Researcher: The target is the arsenical resistance operon transcriptional repressor ArsD, from Pleomorphomonas.

Target sequence: MKIELYDRPTCCSRTVDPALFRVAEDLRLIAKCGVEVSRYSLARTPQAFTANAEVLKEMGTTMERLPITVVDGRIVAIGRYLSREELAQAIDIKLEC

Starting minibinder sequence: SDQEQIRFLRRLARTILRRIREVAAGNFSPREFLRRMNRLIREAQRAIRRIERLLADPRLSERDRRQLMALEKIFLERIIIILLNILKMIEANQ

Modeller: All structures and outcomes here are computed, with each effect reflecting how a predicted interface is rated rather than any measurement.

Researcher: What does p.Gln45Phe do in the binder's second helix?

Modeller: The variant is predicted to bind more weakly than the starting design, which remains our template. Gln45 hydrogen-bonds to the backbone of the target's Ala43 and Arg44 and rests against Pro46. Phenylalanine cannot make those bonds, and instead lies against the target's Leu42, Ala43 and Pro46. The binder shifts, gaining contacts through its Ile80 and Leu83 but losing some through Ile48, Met69 and Leu76. The ring may be too bulky for the original fit.

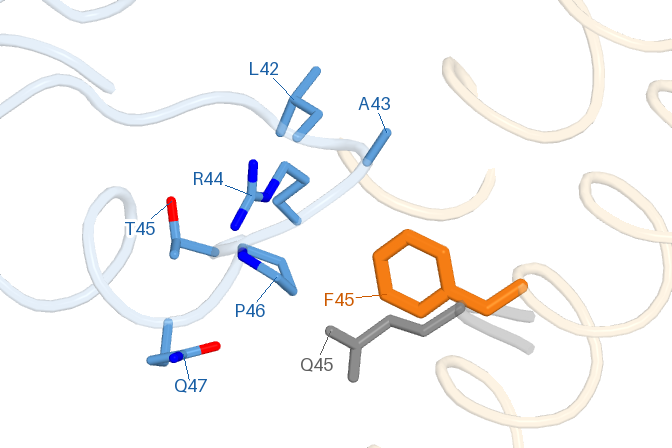
The binder's p.Gln45Phe is shown beside target residues Leu42 to Gln47, with the old side chain gray, the new one orange and the target blue. Here and below, any dashes link polar atoms that lie close in one sampled model; the discussion ignores those that don't recur across predictions.

Researcher: How about p.Glu91Gln, in the third helix?

Modeller: Predicted affinity is essentially unchanged, so the template keeps Glu91. The glutamate only grazes the target's Thr50, and glutamine has no lasting contact. Charge at this edge of the interface seems to matter little.

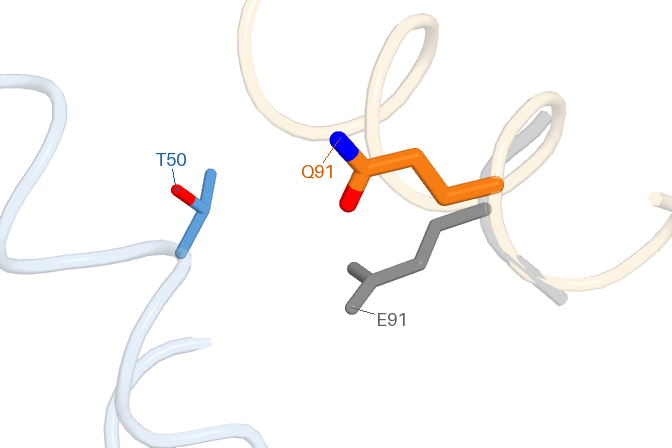
The binder's p.Glu91Gln is shown with target Thr50.

Researcher: What happens with p.Ile41Tyr + p.Ile48Leu, both in the second helix?

Modeller: This variant scores below the template, and neither substitution is kept. Ile41 brushes the target's Pro46 and Gln47, whereas tyrosine settles against Pro46. At binder position 48, leucine loosens the contact with target Ala43, which the binder's Glu52 now touches. Farther away, the binder's Glu77 loses its hydrogen bonds to target Thr62 and the Met63 backbone. That loss could explain the decline, but this variant cannot tell us which substitution causes it.

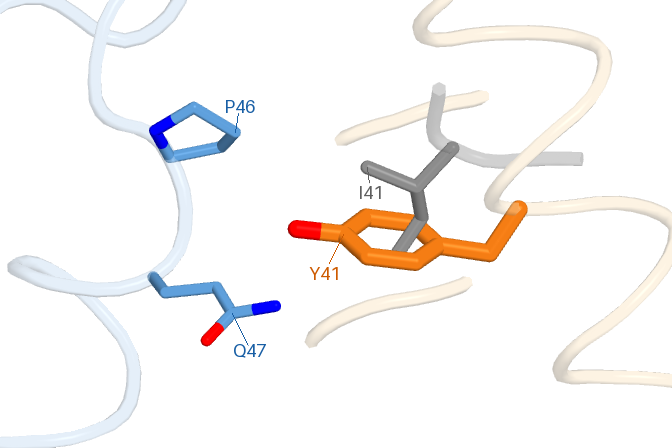
The binder's p.Ile41Tyr is shown with target Pro46 and Gln47.

Researcher: And p.Met69Glu, in the third helix?

Modeller: It is predicted to be tolerated, with no gain, so Met69 stays. Methionine lies against Cys11 in a target loop, and glutamate does too. The contact apparently does not require a hydrophobic residue.

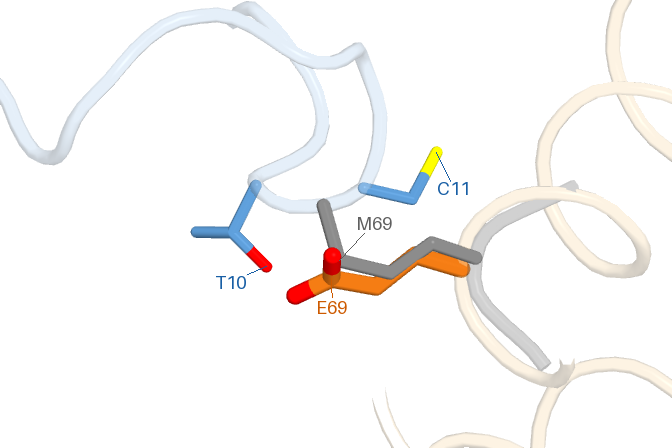
The binder's p.Met69Glu is shown with target Thr10 and Cys11.

Researcher: What about the opposite charge, p.Met69Lys?

Modeller: That scores about level with the template and is not adopted. Lysine only skims the target's Cys11, and the binder's Glu77 stops packing against target Thr62. With either charge accepted, position 69 probably contributes little.

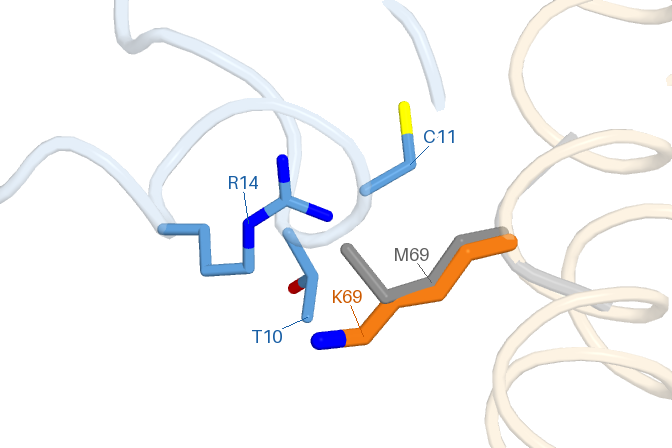
The binder's p.Met69Lys is shown with target Thr10, Cys11 and Arg14.

Researcher: How does p.Gln45Val fare?

Modeller: It is expected to bind about as well as the template, which retains Gln45. Valine gives up the hydrogen bonds to the target backbone but still touches Pro46. The binder's Ile80 also reaches that proline, while its Met69 leaves target Cys11. Those hydrogen bonds therefore look dispensable, suggesting that phenylalanine's difficulty is its size or shape.

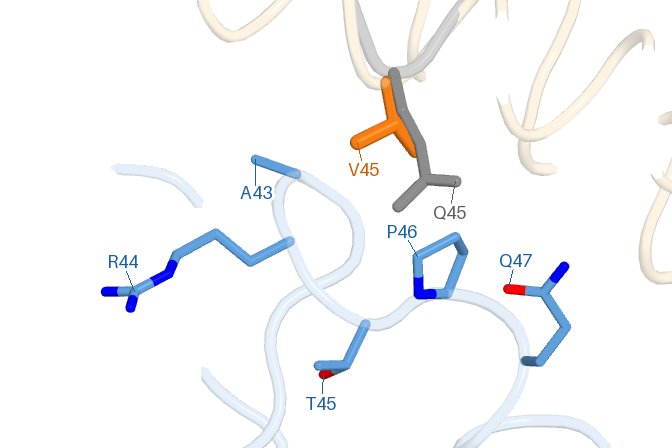
The binder's p.Gln45Val is shown with target residues Ala43 to Gln47.

Researcher: What does p.Glu52Arg do, farther along the second helix?

Modeller: Predicted affinity hardly moves, and Glu52 stays. Glutamate is just within reach of the target's Ala43, while the longer arginine extends to Cys11. The binder's Ile41 gains contact with target Pro46, but its Ile48 and Met69 lose Ala43 and Cys11, respectively. These exchanges may simply cancel out.

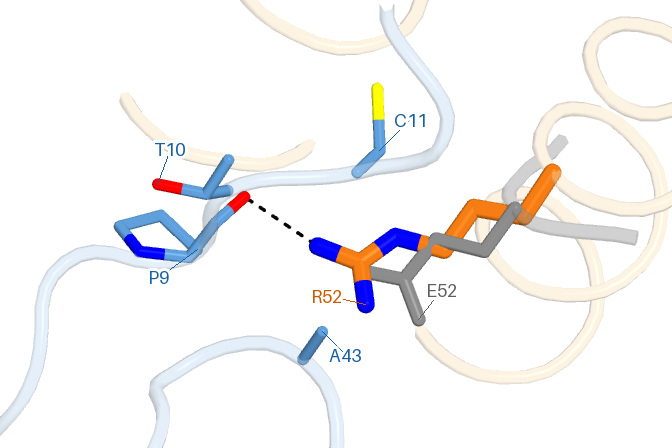
The binder's p.Glu52Arg is shown with target Pro9, Thr10, Cys11 and Ala43.

Researcher: What about p.Leu12Glu + p.Leu60Ile?

Modeller: The pair is predicted to bind more tightly, and this variant becomes the template. Binder position 12 is in the first helix and position 60 is in a loop, and neither holds a contact with the target before or after. The only interface change is that the binder's Glu77 stops packing on target Thr62, so contacts do not explain the gain. An effect on the binder's own fold is possible, and neither substitution can be credited alone.

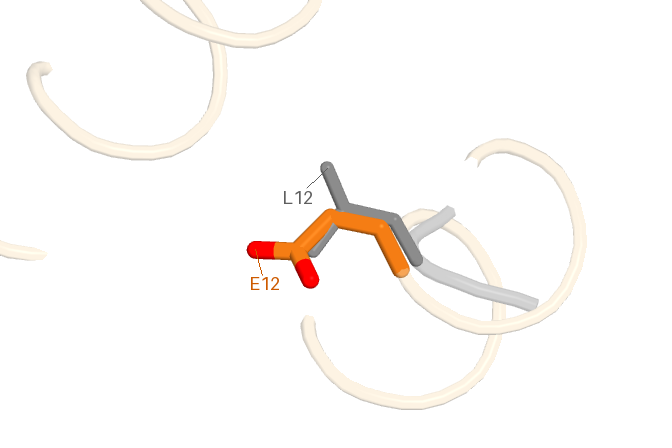
The binder's p.Leu12Glu is shown, with no target residue close enough to draw.

Researcher: How does p.Glu77Asp turn out, in the third helix?

Modeller: It is expected to be a much weaker binder, so Glu77 stays. Glutamate touches the target's Met63 and hydrogen-bonds to its backbone. Aspartate keeps the charge and the touch but loses the bond, and the binder's Ile81 picks up contact with Met63. Being one carbon shorter, aspartate probably cannot reach the loop's backbone in this setting.

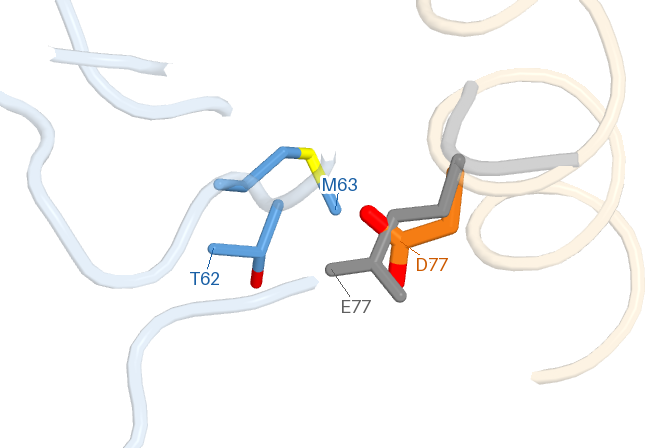
The binder's p.Glu77Asp is shown with target Thr62 and Met63.

Researcher: And p.Leu84Ile, on the same helix?

Modeller: This scores much like the template and is not carried forward. Leucine sits against Pro46 and Thr50 in a target helix, and isoleucine keeps both while adding Leu56. The binder's Gln45 and Lys88 gain hydrogen bonds to the backbone of target Arg44 and Thr50, respectively. Either hydrophobic shape seems to fit, and extra contacts need not raise predicted affinity.

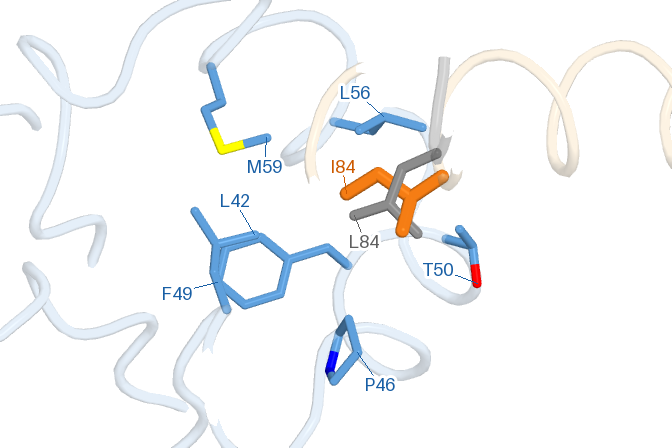
The binder's p.Leu84Ile is shown with target residues including Pro46, Thr50 and Leu56.

Researcher: What happens with p.Leu76Tyr + p.Glu77Asp?

Modeller: Together they are predicted to be tolerated, without improving on the template, so neither is kept. Like leucine, Tyr76 fits against the target's Pro9, Leu42, Ala43 and Met63. Asp77 now hydrogen-bonds to both target Thr62 and the Met63 backbone. Among smaller changes, the binder's Lys73 trades target Cys12 for Glu64. Since aspartate alone is predicted to be very damaging, tyrosine appears to compensate, perhaps by seating the helix so that the shorter acid can reach.

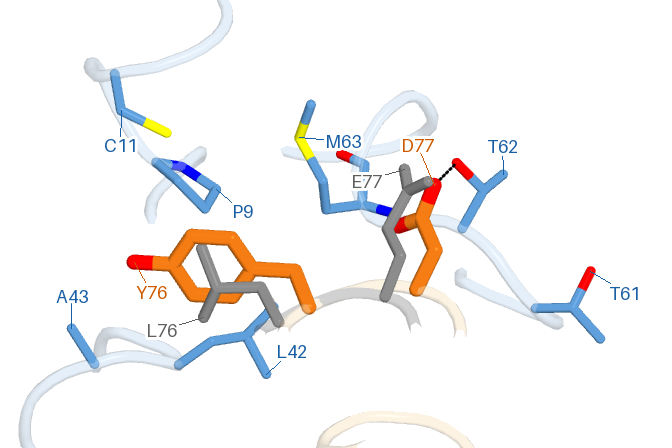
The binder's p.Leu76Tyr + p.Glu77Asp is shown with target residues including Pro9, Leu42, Ala43, Thr62 and Met63.

Researcher: What does p.Ile81Leu do, one helical turn along?

Modeller: Predicted affinity is higher, and Leu81 joins the template. Isoleucine contacts the target's Leu42, Met59, Thr61 and Thr62, and leucine keeps all but Leu42. Around it, the binder's Glu77 regains packing on target Thr62, and its Leu84 and Asn85 meet target Leu56. Leucine branches farther from the backbone, which may let this stretch of helix settle more snugly.

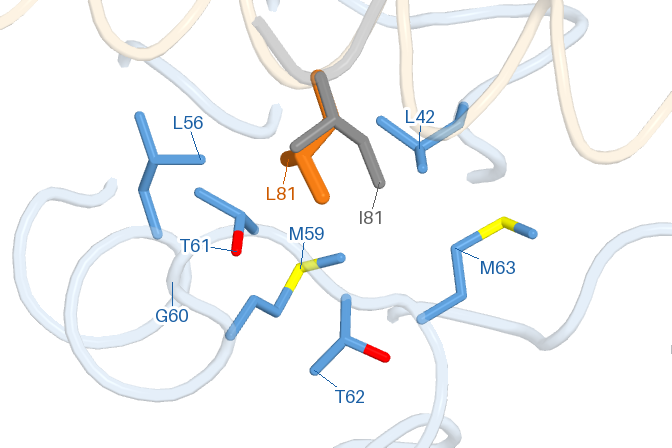
The binder's p.Ile81Leu is shown with target Leu42, Leu56 and Met59 to Met63.

Researcher: How about p.Ile80Val + p.Leu81Val?

Modeller: That variant scores far below the template and is dropped. Binder position 80 only brushes the target's Leu42 and Pro46 with either residue. Val81 touches target Leu42, Met59 and Thr61 but loses Thr62, and the binder's Leu84 and Asn85 come away from target Leu56. The smaller side chains probably underfill the interface. The contacts point toward position 81, though the two substitutions are not separated.

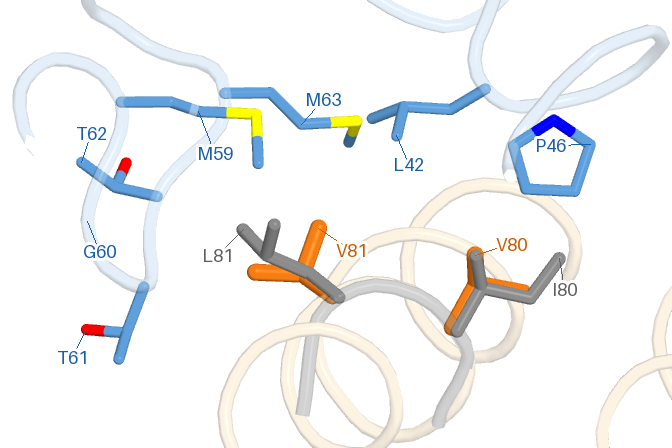
The binder's p.Ile80Val + p.Leu81Val is shown with target Leu42, Pro46 and Met59 to Met63.

Researcher: And p.Ile41Leu + p.Leu76Arg?

Modeller: The combination is predicted to be severely damaging, and the template stands. In the template, Ile41 touches the target's Pro46, and Leu76 nestles among Pro9, Leu42, Ala43 and Met63. The variant has no reliably predicted placement, so its contacts cannot be described. Burying arginine's charge in that nonpolar patch is a plausible cause, but Leu41 may contribute.

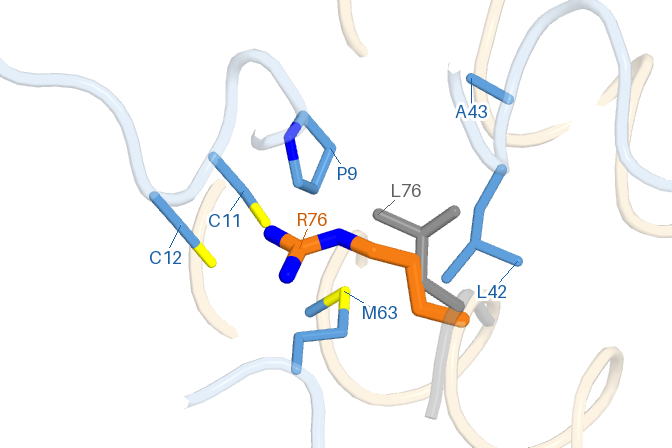
The binder's p.Leu76Arg is laid onto the template's pose, with target residues including Pro9, Leu42, Ala43 and Met63.

Researcher: What does p.Leu76Gln do on its own?

Modeller: It is predicted to bind more weakly, so Leu76 stays. Glutamine keeps the target's Pro9 and Met63 but loses Leu42 and Ala43. The binder shifts, and despite new contacts through its Ile48, Lys73 and Ile79, its Glu77 loses both packing and a hydrogen bond with target Thr62. The patch seems to prefer a substantial nonpolar surface, which leucine or tyrosine's ring can supply.

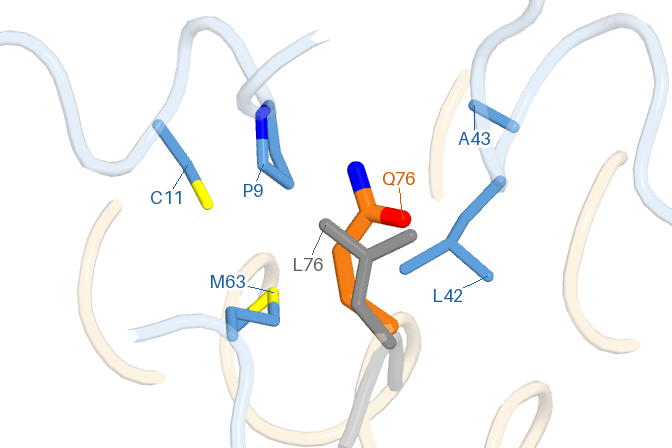
The binder's p.Leu76Gln is shown with target Pro9, Cys11, Leu42, Ala43 and Met63.

Researcher: What about p.Phe33Lys, in the second helix?

Modeller: This is expected to be a stronger binder, and it becomes the template. Neither phenylalanine nor lysine makes a sustained contact with the target, so the interface offers no explanation. Lysine favors helices and suits exposure to water, which might help the binder itself, but that is conjecture.

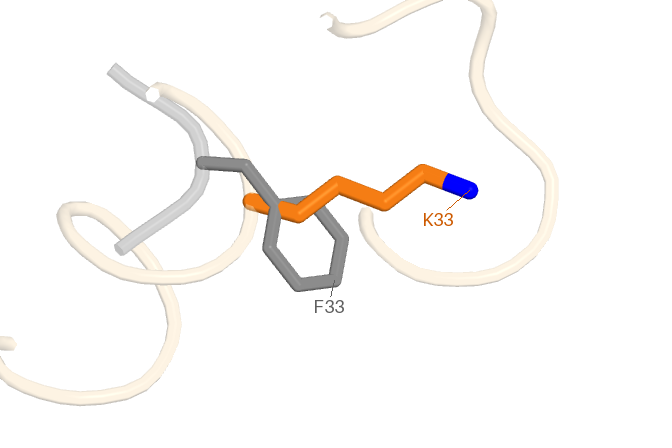
The binder's p.Phe33Lys is shown, with no target residue near enough to draw.

Researcher: How does p.Ile48Leu fare alone?

Modeller: Predicted affinity is about the same, and Ile48 stays. Isoleucine only grazes the target's Ala43 in this template, and leucine sits more firmly against it without benefit. This hints that the earlier decline with p.Ile41Tyr + p.Ile48Leu involves the tyrosine, although the template has changed since then.

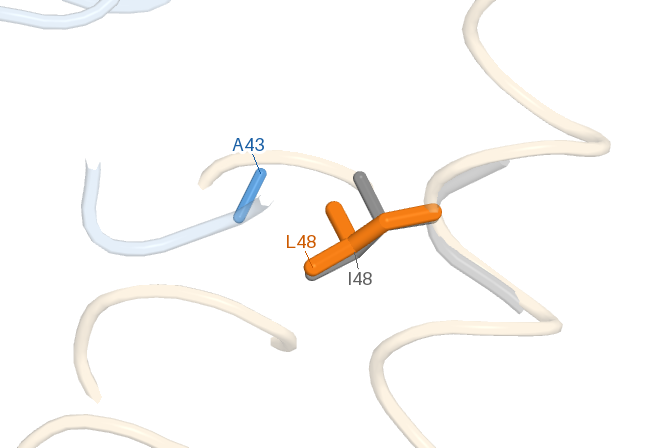
The binder's p.Ile48Leu is shown with target Ala43.

Researcher: Which design is best overall?

Modeller: The one carrying p.Leu12Glu + p.Phe33Lys + p.Leu60Ile + p.Ile81Leu. It is predicted to bind far more tightly than the starting design, with a confidently modelled interface.

Final sequence: SDQEQIRFLRREARTILRRIREVAAGNFSPREKLRRMNRLIREAQRAIRRIERLLADPRISERDRRQLMALEKIFLERIILILLNILKMIEANQ

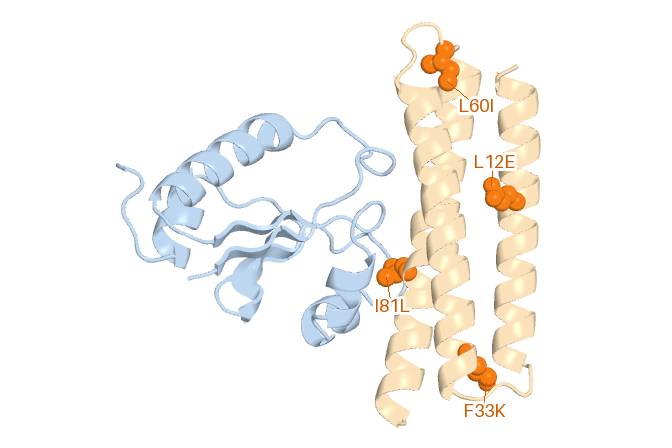
The final complex is shown with the target pale blue, the binder pale orange and side chains that differ from the start as orange spheres.

Researcher: So what does this target want from a binder?

Modeller: The predictions favor an interface carried by the binder's third helix, especially positions 76, 77 and 81. Position 76 needs a sizeable nonpolar surface against the target's Pro9, Leu42, Ala43 and Met63. Position 77 needs an acid that reaches target Thr62 and the Met63 backbone, with glutamate the safer choice. Position 81 does best with leucine against target Met59, Thr61 and Thr62. Beyond them, leucine or isoleucine at 84 covers target Pro46 and Thr50, while the binder's Asn85 and Lys88 add backbone hydrogen bonds and packing on target Leu56.

Binder positions 48, 52, 69 and 91 accept the changes tried, and the predictions also favor Lys33 and the Glu12 and Ile60 pair away from the interface. They argue against phenylalanine at 45, glutamine and probably arginine at 76, aspartate at 77 without Tyr76, and shrinking 80 and 81 together to valine.